The target is a jacalin-type lectin domain-containing protein from Paramecium.

Target sequence: MQNNEIHIGIERGNHKLFDDLDKMSLLAQPITILMIKIQFTHERILGIKIKYRGMDGKTIVGQSSRKLKLFGVHFQKFKIDKNDCIKEIFGFAGTSINQLGFRTYRGHQVACGSPKGQPFSFQIPNHTFIAAKGSHEEYLEYLCFRTIQLTQEQITNLANDTQINKQQSFQT

Starting minibinder sequence: MKELIKKYEKLFLEFIKESKLPKDISYSKAGFKFTRYLESKGLVDGLTDEEYDKINKVLYEKFKSLQ

All structures and binding effects described here were predicted by computer, and none was measured in an experiment.

The first variant was G31->S + F32->L + L47->K + I55->V. The starting design, which served as the template, had no reliable pose, so its residues had no assignable contacts. The variant underperformed in silico. It also lacked a dependable pose, leaving the decline unexplained.

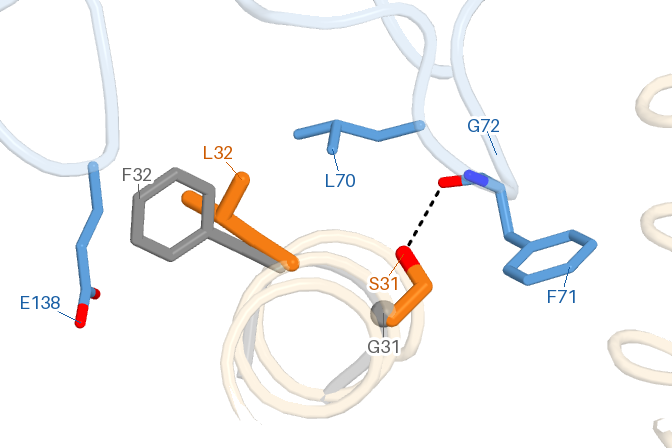
F32->L and G31->S near target L70, F71 and G72, with the old binder superposed on the new pose, old side chains gray, new ones orange and target residues blue. Each close-up shows one of several predicted models, with close polar atoms joined by dashes; the description keeps to bonds found in a majority of the models.

T35->V replaced a hydroxyl with a methyl in helix 2 of the same unplaced template. It was computed to be unfavorable, again without a pose clear enough to show why.

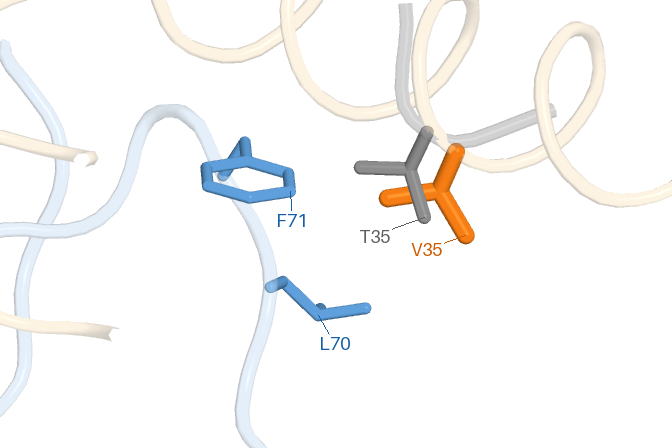
T35->V beside target L70 and F71.

S28->A + D49->F + D53->S + Y60->F removed polar groups from helices 2 and 3, none with known partners. The combination underperformed in silico, and its placement remained uncertain.

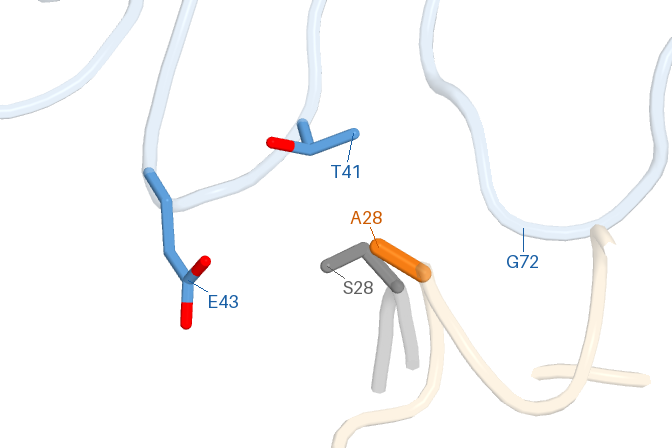
S28->A near target T41, E43 and G72.

Y60->F then took that helix 3 hydroxyl off the starting design by itself. The modelled interface was essentially unchanged and still unresolved, so the template stayed. The previous decline therefore probably involved the other mutations.

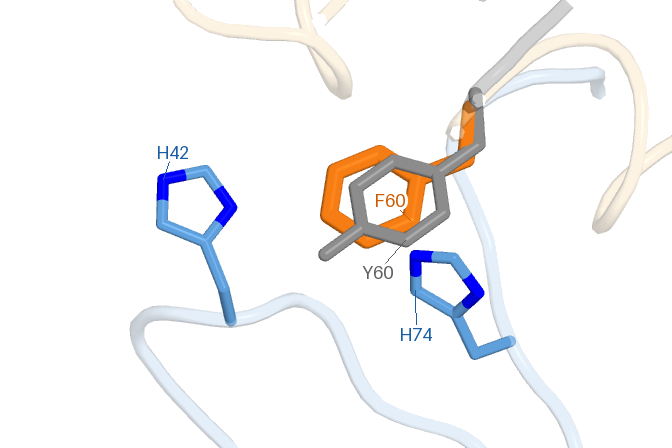
Y60->F beside target H42 and H74.

D49->E lengthened an acidic side chain in helix 3, still with no contacts to go by. The modelled interface improved greatly, and this variant became the template. A credible pose appeared, with E49 forming salt bridges to target K37, K49 and R66 and resting against the latter two. The extra methylene probably helped the carboxylate reach this basic patch.

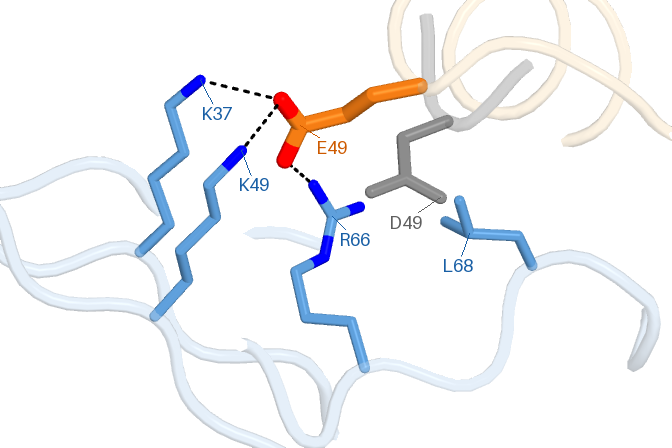
D49->E among target K37, K49, R66 and L68, with the old binder superposed on the new pose.

Y27->F removed the hydroxyl from a helix 2 ring that lay against target G72. It outperformed the template in silico and was carried forward. F27 touched both G72 and H74, and binder N56 gained a hydrogen bond to the target L70 backbone, although binder E49 and Y52 lost their polar links to target K37 and Q39, respectively. The less polar ring may have settled more easily against the target's loop.

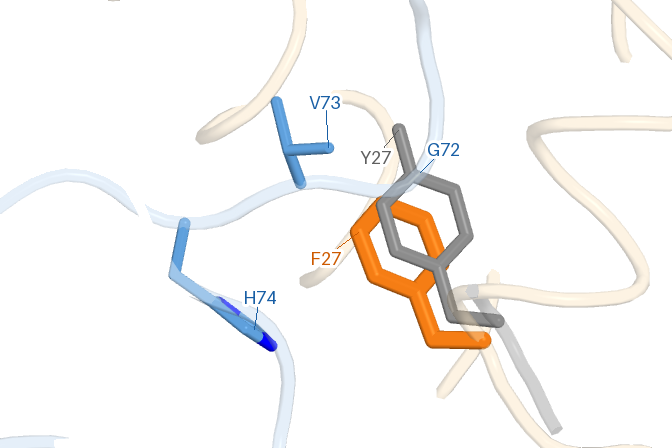
Y27->F beside target G72, V73 and H74.

D53->N neutralized a helix 3 residue that formed a salt bridge with target R66 and leaned on F75. The mutation was computed to be strongly unfavorable. N53 stayed against F75 and hydrogen-bonded to its backbone, but the R66 bridge was gone, and binder E49 traded target K49 and R66 for K37. In this background, the new polar contacts apparently did not make up for those lost.

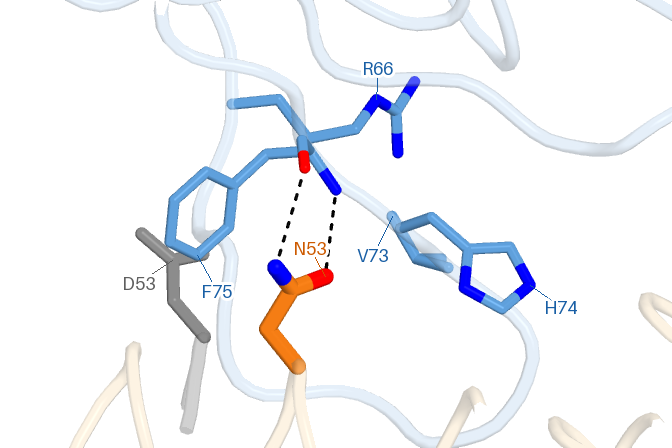
D53->N near target R66, H74 and F75.

G31->M + F32->K + D53->Q + Y60->N altered both contacting helices. G31 had grazed target F71 and G72, while F32 lay against L70 and V73 and shared a backbone hydrogen bond with F71. D53 paired with target R66, and Y60 rested on H74. The variant underperformed badly in silico, and no reliable pose remained. Putting lysine against nonpolar residues was a plausible cause, though no single mutation could be blamed.

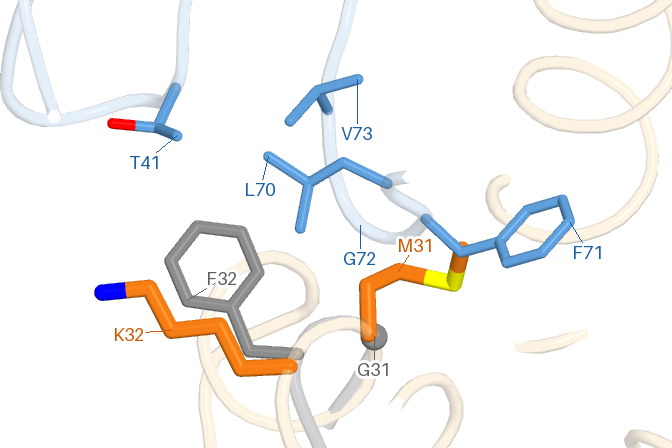
F32->K and G31->M near target L70, F71, G72 and V73, with the variant superposed on the earlier pose.

G31->A added just a methyl where helix 2 skimmed target F71 and G72. The modelled interface deteriorated sharply, and the binder could no longer be placed with confidence. With the neighboring residues as they were, the approach may have been too close for the added group.

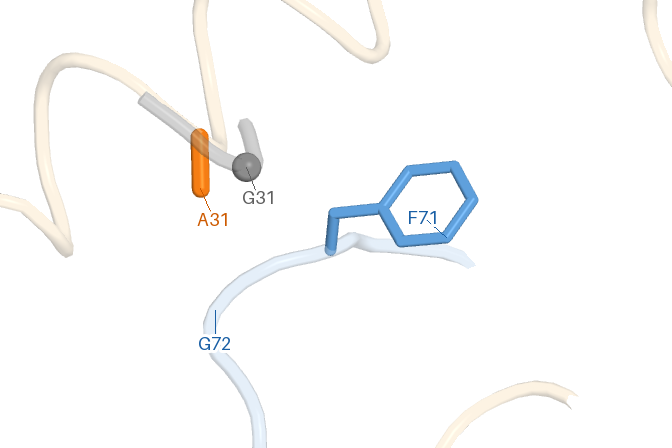
G31->A beside target F71 and G72.

The next variant was S28->T + T35->S + D53->N + K64->E. In helix 2, S28 touched target T41, while T35 touched L70 and hydrogen-bonded to the F71 backbone. In helix 3, D53 contacted target R66 and F75, and K64 had no lasting partner. The set was computed to be roughly neutral and was not kept. T28 added a hydrogen bond to target E43, S35 preserved the threonine's contacts, N53 again bonded to the F75 backbone, and E64 stayed free. Something in the set, perhaps T28, seemed to offset the cost of N53.

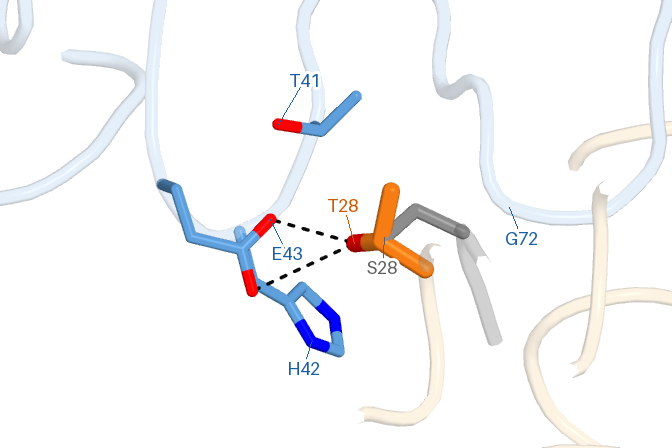
S28->T near target T41, H42 and E43.

F27->L put a branched aliphatic side chain in place of the ring lying on target G72 and H74. It was computed to be highly unfavorable, and the pose became uncertain. Hydrophobicity alone seemed insufficient here, with a broad, flat ring probably fitting better.

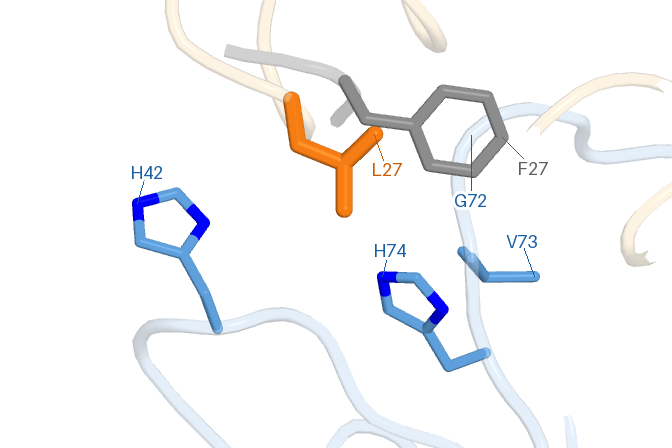
F27->L near target G72, V73 and H74, with the variant superposed on the earlier pose.

L38->D introduced an acid at a helix 2 position that packed against target F71. The modelled interface deteriorated severely, leaving no trustworthy pose. A carboxylate would be costly to bury beside that ring and would offer it little nonpolar surface.

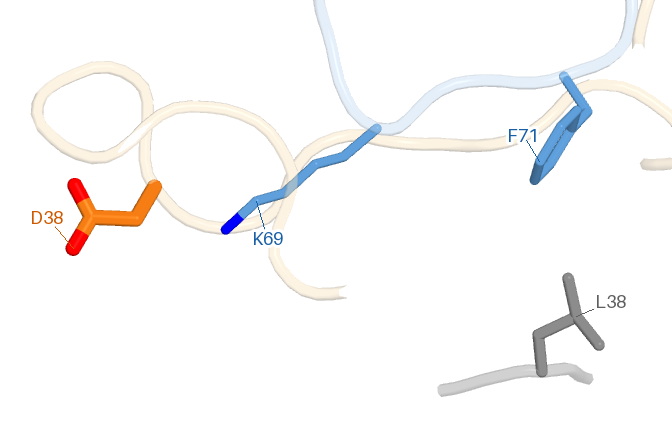
L38->D near target K69 and F71, with the variant superposed on the earlier pose.

Y52->W enlarged a helix 3 aromatic that touched target K69 and F71 and hydrogen-bonded to the K69 backbone. It underperformed by a wide margin in silico. W52 contacted K69, L70 and F71 but lacked the hydrogen bond, and binder N56 lost its own bond to the target L70 backbone. The indole probably could not reproduce the placement of tyrosine's hydroxyl, and its bulk may have shifted neighboring contacts.

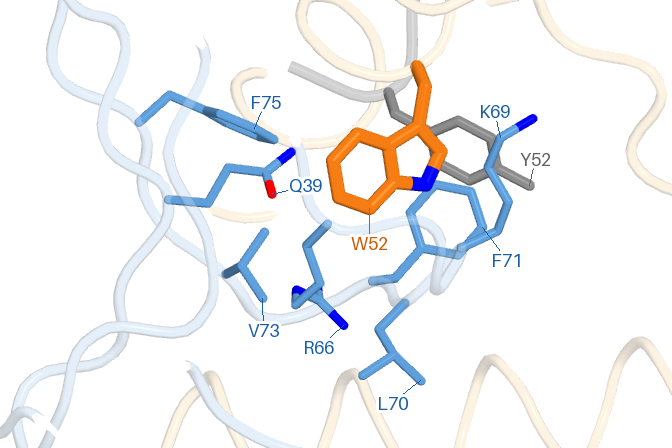
Y52->W among target K69, L70, F71 and F75.

E49->M removed the charge from the residue that paired with target K49 and R66 and also touched L68. The mutation was computed to be very unfavorable. M49 lay against target K67, K69 and F75 instead, without salt bridges. Length alone apparently could not substitute for an acid near this basic surface.

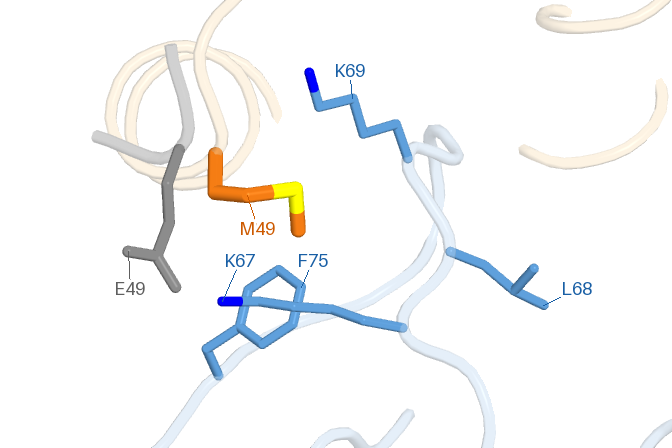
E49->M near target K67, K69 and F75, with the old binder superposed on the new pose.

S28->T + G31->A + E39->K + D53->N combined three helix 2 mutations with one in helix 3. S28 had touched target T41, G31 had brushed F71 and G72, E39 had no steady partner, and D53 had contacted R66 and F75. This variant outperformed the template in silico and replaced it. T28 added a hydrogen bond to target E43, A31 packed against F71, N53 bonded to the F75 backbone, and K39 remained free.

Elsewhere, binder F27 moved to target H42, L47 met F71, and F32 gained G72 while losing its backbone bond to F71. Since G31->A and D53->N had each been strongly unfavorable alone, a slightly different seating may have accommodated them. The gain could be credited only to the whole set.

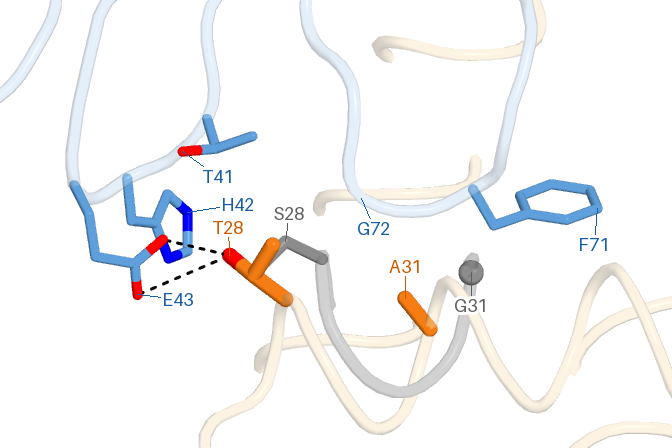
S28->T and G31->A near target T41, E43, F71 and G72.

F27->Y + A31->G + E49->D + N56->D restored three starting residues and added an acid to helix 3. F27 had rested on target H42, A31 on F71 and E49 on F75, while N56 touched F71 and H74 and hydrogen-bonded to the G72 and V73 backbone. The modelled interface deteriorated markedly. Y27 returned to target G72, G31 only grazed the loop, and D56 kept the G72 bond but exchanged the V73 bond for one to H74. D49 formed salt bridges with target K37 and K69, so charge pairing alone was not enough. Looser packing around F71 and the loss of asparagine's hydrogen-bond donor may both have contributed.

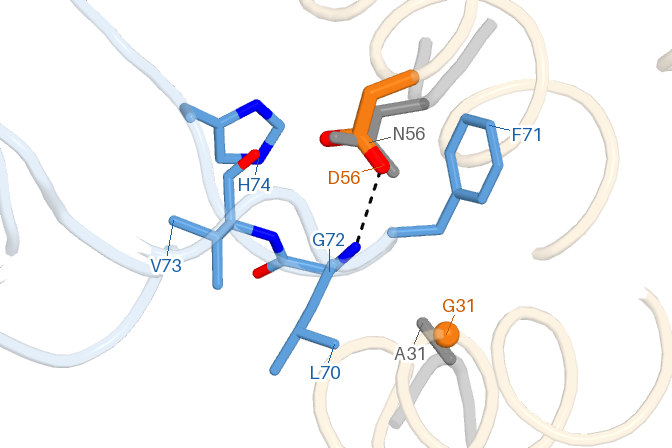
N56->D and A31->G along target L70, F71, G72, V73 and H74.

T28->H + A31->I + N56->Q + Y60->N enlarged three side chains and shrank another. T28 had engaged target T41 and E43, A31 had touched F71, N56 had held the G72 and V73 backbone, and Y60 had rested on H42. The set was computed to be strongly unfavorable and gave no dependable pose. Crowding of the target loop was a likely factor, though the mutations were not tested separately.

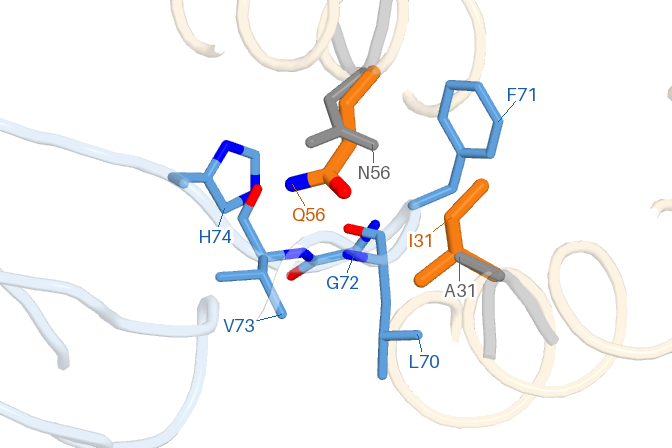
N56->Q and A31->I near target F71, G72, V73 and H74, with the variant superposed on the earlier pose.

The best design overall carried Y27->F + S28->T + G31->A + E39->K + D49->E + D53->N. It far outperformed the start in silico and had a confidently predicted interface.

Final sequence: MKELIKKYEKLFLEFIKESKLPKDISFTKAAFKFTRYLKSKGLVDGLTEEEYNKINKVLYEKFKSLQ

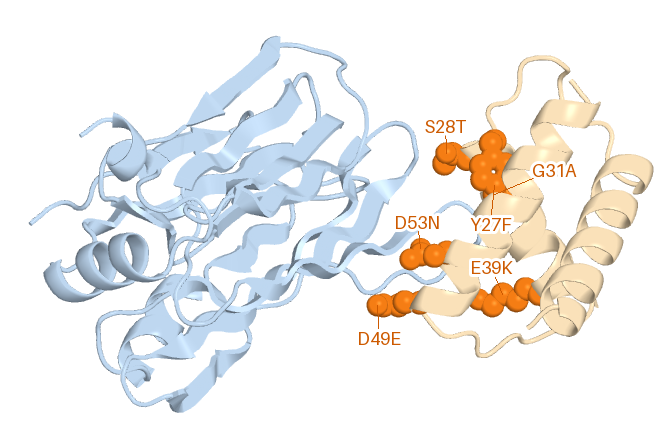
The final complex, with the target pale blue, the binder pale orange and side chains that differ from the start as orange spheres.

The predictions favored a binder that gripped the target's K69 to V73 loop and enclosed F71 in a largely nonpolar pocket, lined by binder Y8, A31, F34, L38, L47, I55 and L59, with F32 covering target L70, G72 and V73. Polar side chains secured the target's backbone: tyrosine at binder position 52 for K69, a small hydroxyl residue at 35 for F71, and asparagine at 56 for G72 and V73.

At the edges, the models favored phenylalanine at binder position 27, which joined Y60 against target H42, and glutamate at 49, although its early salt bridges had given way to packing on target F75 in the final design. T28, A31 and N53 were favored as a group with K39, and A31 or N53 alone was a large predicted liability. The predictions also argued against an acid at 38, leucine at 27, valine at 35, methionine at 49 and tryptophan at 52, and, less directly, against bulk at 31 or a charge at 32.